Designing a nanobody against acyl-CoA thioester hydrolase YbgC

The target, YbgC: MSKMLFRWPIRVYYEDTDASGVVYHARYLFFYERARTEMLREKGYNQQYMLDKQVGFVVSRMTIDYRKPAKLDDQLVVESEIMSIRGASLTFIQRIVDCKGLVISNAECLVVCVNSSQMKPIALPKSIVAEFK

The starting nanobody, numbered sequentially along its chain: QVQLVETGGGLVQPGGSLRLSCTASGFTLKDYTTTWYRQAPGKQRELVAVIFAGDGRTNYTDSVRGRFTISRDNTKNMVYLQMNSLKPEDTAVYYCNVGVRDSWGQGTQVTVSS

Backbone model:
Amino acid sequence: MSKMLFRWPIRVYYEDTDASGVVYHARYLFFYERARTEMLREKGYNQQYMLDKQVGFVVSRMTIDYRKPAKLDDQLVVESEIMSIRGASLTFIQRIVDCKGLVISNAECLVVCVNSSQMKPIALPKSIVAEFK
Amino acid sequence: QVQLVETGGGLVQPGGSLRLSCTASGFTLKDYTTTWYRQAPGKQRELVAVIFAGDGRTNYTDSVRGRFTISRDNTKNMVYLQMNSLKPEDTAVYYCNVGVRDSWGQGTQVTVSS
């Protein structure tokens, strides 16, 4: 099996839902971001490392498709893969699926590696490029 | 219950074309995001192309962009990978997948050589 596919579980809580009991659309951004964060953490790029090296990852573009509503107490999985790597950027393809694998939402996320003090693009660490190629 | 079958592989000369097919039983491919992967001998499986559930947006790894086209035929419940301008580096077993671990097929061999 490919180890490129990263899976991260999410449970929908009250804080994620609107008055009708469905997940508010903006909360999907947080679900996707958490998954990207944990994917990088698994490869050694935790928050302390990034602070020490003054490395940040900022979202440059995100496209989200909302296919089915998620509801309070749903158990979902965010699936994440890196589609492409370019000098300073990573393109993630992501999706949120239910327990049967049915797609709730799709996403593409362009992330740019920056120097966190200047917020200017910098080359991706070579270890990230090697780990994800 | 849930099965994915890849077909269309074969031996082809450099510069040639092949079309791979991915068929599924037990589910509707439109409702899933379908990804093609490939694995060359001695290498890790790598992502090639994706077609998203629903609207069918697509994306490709840089090594195949402009040469390969992923598409879905919802009436036949099939996903295709059209491979043009094939190179020896494209030699691999190609797999389609919908993100469910148990949905891997046997793959289809593509060999590009003179």

Every structure and binding outcome here comes from computation rather than measurement.

Design 1. With the starting nanobody as the reference, what follows from changing K to L at position 30 and N to R at position 59? Prediction: it binds worse. The new R59 forms a salt bridge with target E108, but binder R57 and F52 lose their contacts with that glutamate. The arginines may compete for one partner, although the substitution at 30 could also contribute.

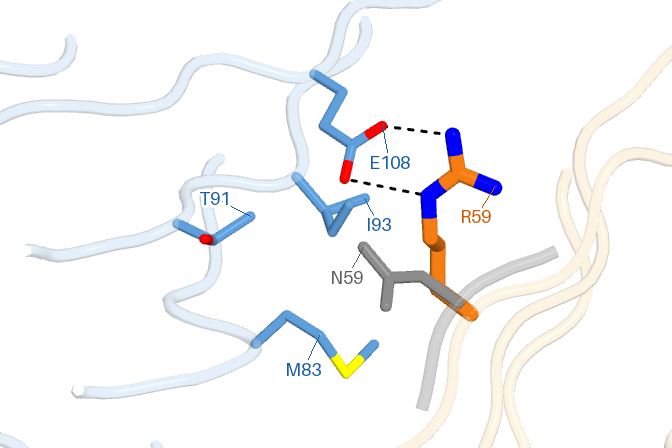
N to R at position 59 near target M83, I93 and E108, with the old side chain gray, the new one orange and target residues blue. Dashes in these pictures mark polar contacts in a single prediction; the text goes by what most predictions agree on, which may be fewer bonds.

Design 2. What about R to Q at position 57 with V to I at position 100? Prediction: binding is far worse. Neutral glutamine cannot reproduce R57's salt bridge to target E108, while V100 only grazes the target to begin with. The variant cannot be placed reliably, so blaming the lost charge is an inference.

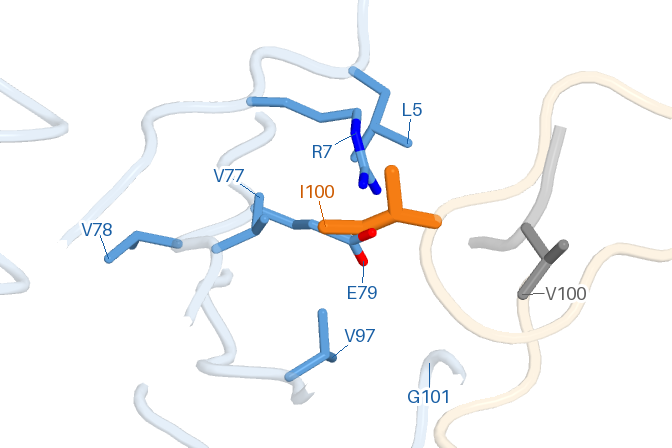
V to I at position 100, overlaid on the reference pose near target R7, E79 and V97.

Design 3. How does the binder fare with T to S at position 35 and G to M at position 54? Prediction: worse. M54 rests against target D65, and S35 loses threonine's faint contacts. The binder shifts, breaking the backbone hydrogen bond between its D31 and target V103, which may outweigh the new contacts.

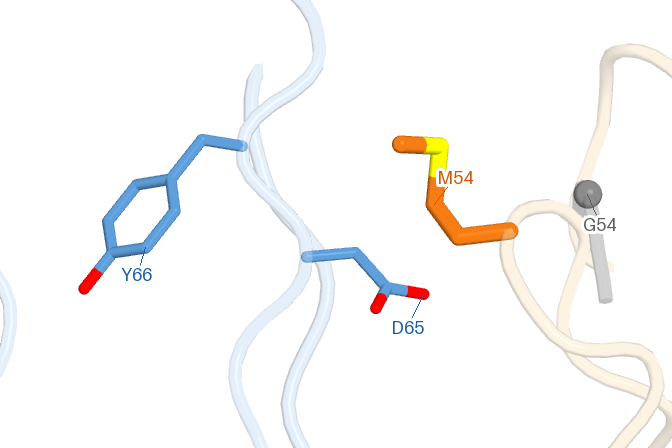
G to M at position 54 near target D65 and Y66, with the old binder overlaid on the new pose.

Design 4. What happens with D to S at position 31, R to S at 57, N to F at 59 and G to V at 99? Prediction: this design binds far worse. No dependable pose emerges. The serines cannot keep the salt bridges to target R67 and E108, nor phenylalanine the hydrogen bond to E108, but the individual costs cannot be separated.

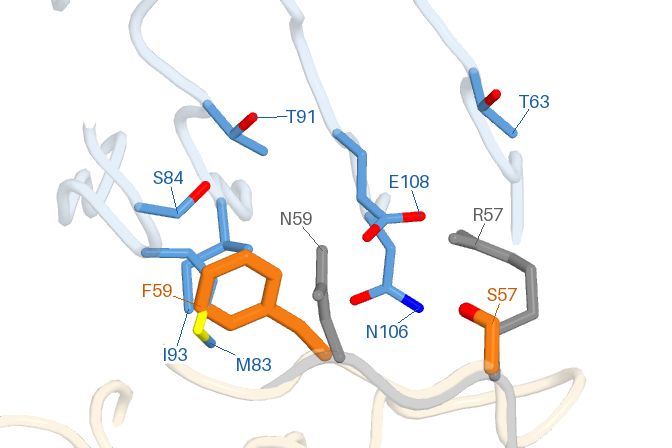
N to F at position 59 and R to S at 57, overlaid on the reference pose near target T63, M83 and E108.

Design 5. What does D to G at position 55 do alone? Prediction: it binds better, and becomes the reference. The aspartate in CDR2 sits near target D65, so removing it probably relieves repulsion between negative charges. Glycine only brushes target R67, while nearby binder R57 gains packing against target E108.

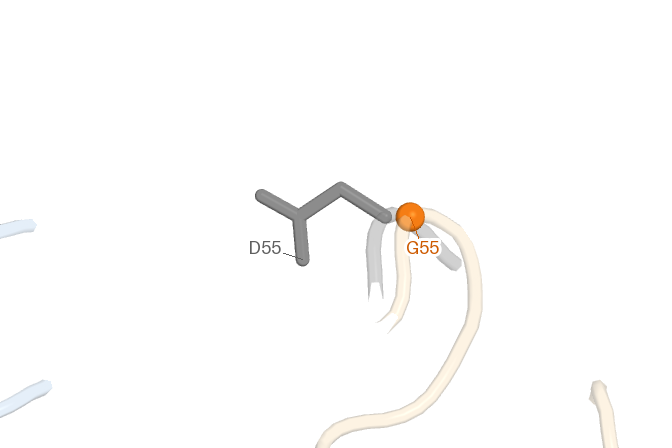
D to G at binder position 55.

Design 6. How about T to N at position 33, F to L at 52, G to T at 54 and N to Y at 59? Prediction: far worse binding, with no trustworthy pose. In the reference, T33 and N59 hydrogen-bond to target N106 and E108 respectively, and F52 lies against both and I93. Reshaping so much of this patch plausibly spoils the fit.

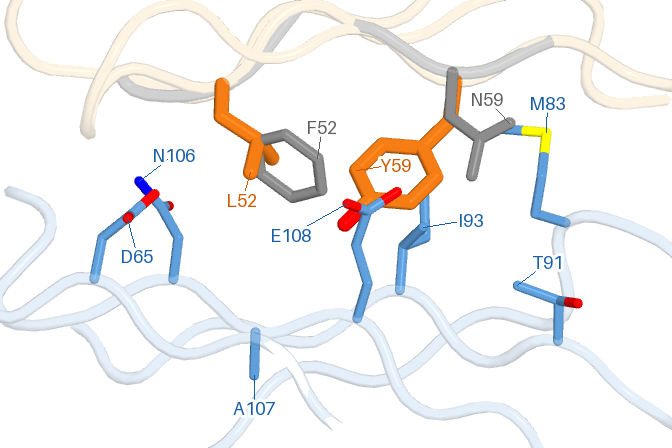
N to Y at position 59 and F to L at 52, overlaid on the reference pose near target I93, N106 and E108.

Design 7. What comes of K to S at position 30, T to F at 33, G to D at 55 and D to E at 102? Prediction: the nanobody binds far worse. Its placement is uncertain, but D55 restores the unfavorable aspartate, and bulky F33 lacks the hydroxyl that threonine can offer target N106.

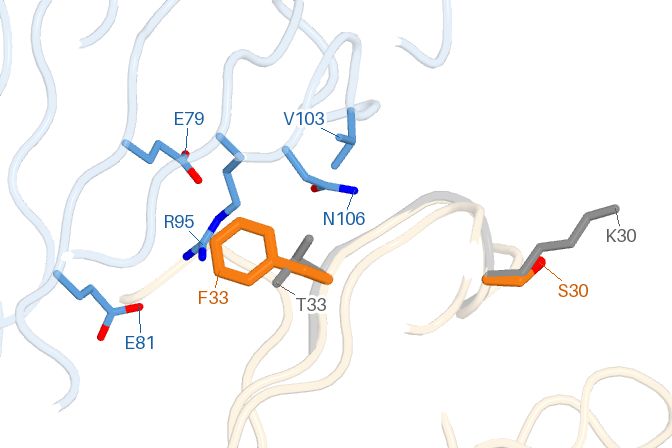
T to F at position 33 and K to S at 30, overlaid on the reference pose near target R95, V103 and N106.

Design 8. In CDR3, what is the effect of V to A at position 100 and R to K at position 101? Prediction: binding is about the same, so the reference stays. Alanine keeps contact with target G101 but gives up packing against E79 and V97, apparently at little cost. Binder K101 merely skims target K100.

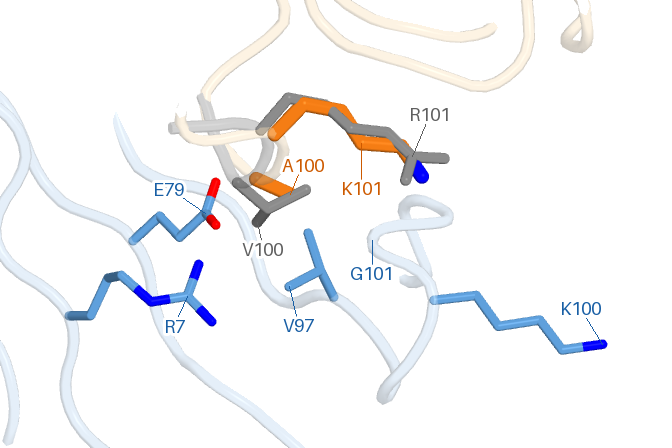
V to A at position 100 and R to K at 101 near target E79, V97, K100 and G101.

Design 9. And K to S at position 30 by itself? Prediction: essentially no change, and the substitution is not kept. Both side chains only graze target R67, suggesting that design 7's loss comes from its other substitutions.

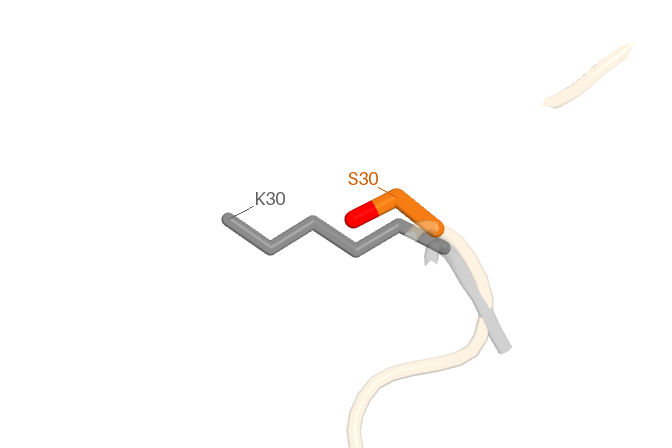
K to S at binder position 30.

Design 10. What results from D to Y at position 31, T to S at 35, R to K at 57 and V to T at 100? Prediction: it binds worse. Y31 keeps the backbone hydrogen bond to target V103 but loses the salt bridge to R67. K57 pairs only with target E108, whereas arginine also reaches D65 and T63. A new backbone hydrogen bond between T100 and target R7 apparently does not compensate.

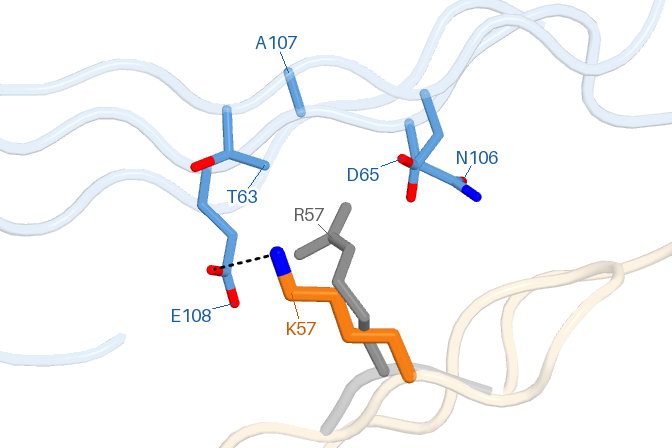
R to K at position 57 near target T63, D65 and E108.

Design 11. How do T to F at position 33 and F to M at position 52 perform together? Prediction: binding becomes far worse, and no reliable pose is found. Both original residues touch target N106. Exchanging a small polar group for a ring, and a ring for a flexible chain, probably disrupts that shared fit.

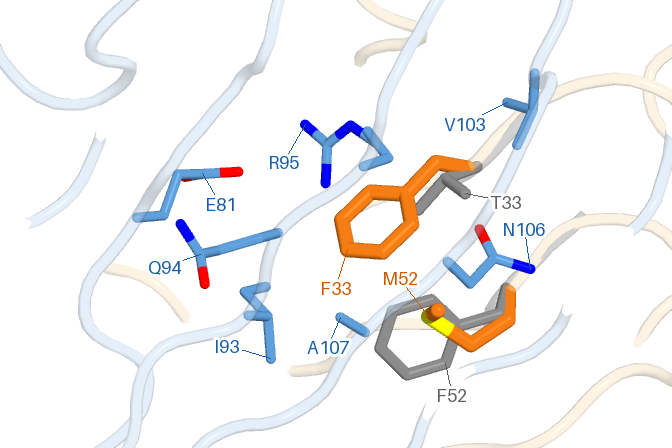
F to M at position 52 and T to F at 33, overlaid on the reference pose near target I93, R95 and N106.

Design 12. What does V to A at position 100 do alone? Prediction: binding holds about level, leaving the reference in place. Valine's packing against target E79, V97 and G101 gives way to glancing contacts, so it again seems dispensable.

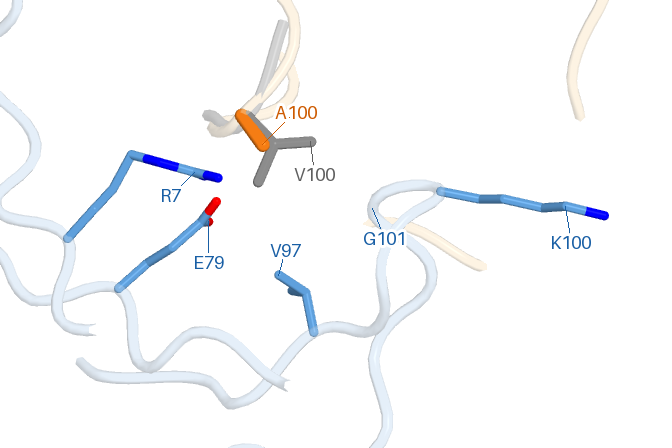
V to A at position 100 near target R7, E79, V97 and G101.

Design 13. What if K to F at position 30 and T to L at 35 accompany V to A at 100 and R to K at 101? Prediction: this binds better, and all four substitutions enter the reference. L35 lightly touches target E81, I93 and R95, and binder L47 gains packing against I93, though V50 loses it against target M83. F30 only grazes target R67. Since the CDR3 pair is neutral in design 8, positions 30 and 35 are the likelier contributors, but neither is isolated.

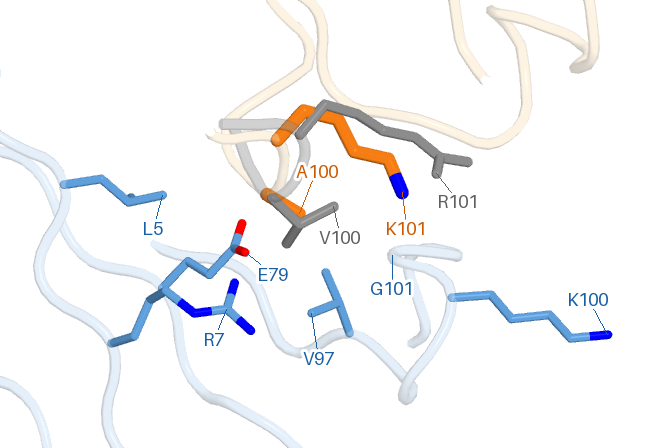
V to A at position 100 and R to K at 101 near target L5, R7, E79 and K100.

Design 14. What follows from K to L at position 101 and D to L at position 102? Prediction: better binding, making this the reference. Binder L101 just brushes target K100 and G101, and position 102 has no lasting contact before or after. Removing a positive charge near target K100 may help, but these contacts do not explain the gain.

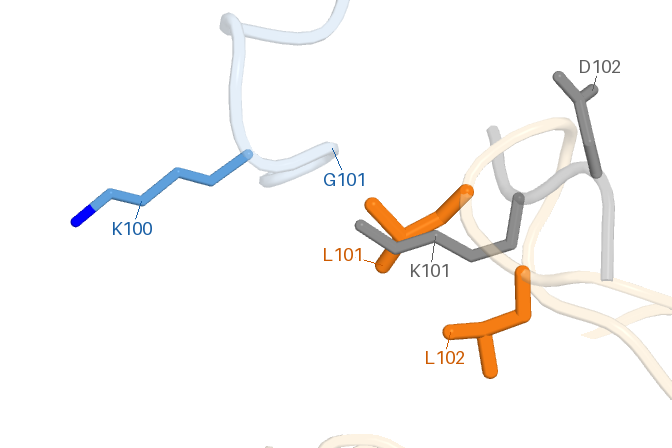
K to L at position 101 and D to L at 102 near target K100 and G101.

Design 15. How does the binder respond to T to F at position 33, L to T at 35, A to V at 100 and L to R at 101? Prediction: it binds far worse. F33 lies against target I93 and N106 without threonine's hydrogen bond. The binder moves, and its D31 loses the salt bridge to target R67 and the backbone bond to V103. Every design containing F33 fares far worse, though always alongside other substitutions.

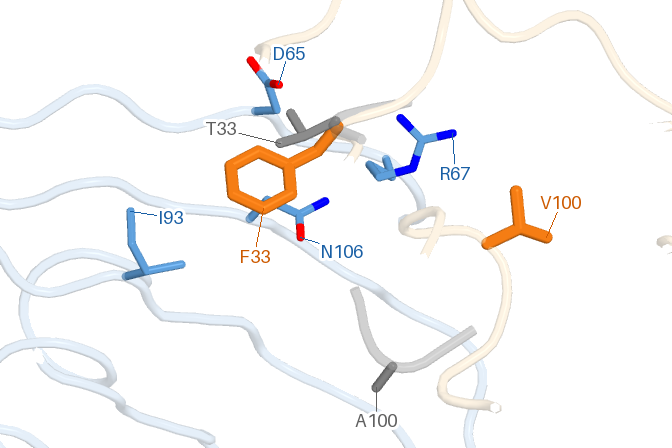
T to F at position 33 and A to V at 100, with target R67, I93 and N106 and the old binder overlaid on the new pose.

Design 16. What about F to Y at position 30 and Y to S at position 32? Prediction: far worse binding. Y32 hydrogen-bonds to the backbone of target K100 and covers target G101 and L102, whereas serine holds no stable contact. Neighboring binder D31 also loses its hold on that loop, suggesting that the ring at 32 helps anchor CDR1.

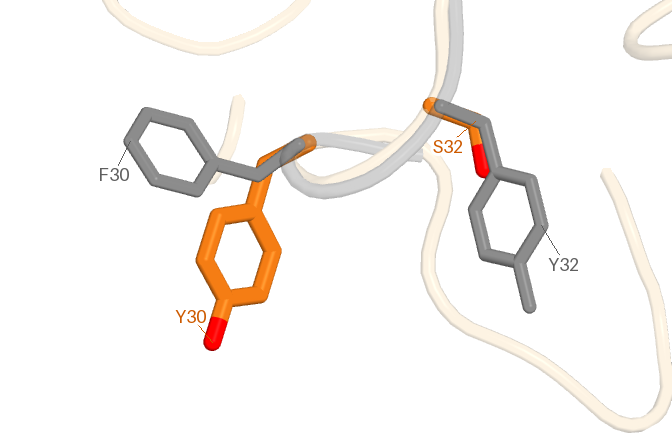
Y to S at position 32 and F to Y at 30, with the old binder overlaid on the new pose.

The best overall is design 14, which is predicted to bind far better than the start. It carries F30, L35, G55, A100, L101 and L102.

Its sequence: QVQLVETGGGLVQPGGSLRLSCTASGFTLFDYTTLWYRQAPGKQRELVAVIFAGGGRTNYTDSVRGRFTISRDNTKNMVYLQMNSLKPEDTAVYYCNVGALLSWGQGTQVTVSS

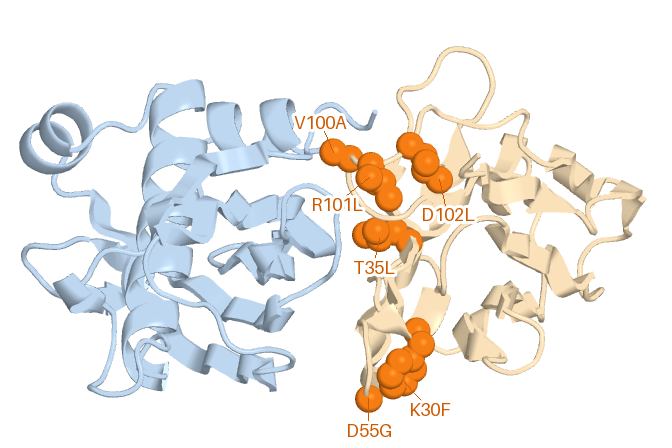
The final complex, with the target pale blue, the binder pale orange and side chains that differ from the start as orange spheres.

Against YbgC, the predictions favor a CDR1 with an acidic residue at 31 for target R67, tyrosine at 32 for the target's K100 to L102 loop, and small, polar threonine at 33 for target N106. In CDR2 they favor aromatic F52 against target I93, an arginine at 57 spanning target D65 and E108, and neutral N59 hydrogen-bonding to E108. Most of this evidence comes from combined substitutions. Framework residues Y37, L47 and D62, never varied, meet target E81, M83 and R86 respectively.

Predicted gains come at the margins of this core: glycine at 55 and, in combination, hydrophobic side chains at 30, 35, 101 and 102. Position 100 accepts valine or alanine. The predictions argue against a negative charge at 55, a bulky ring at 33, a small residue at 32, a second arginine at 59, and giving up the salt bridges at 31 and 57.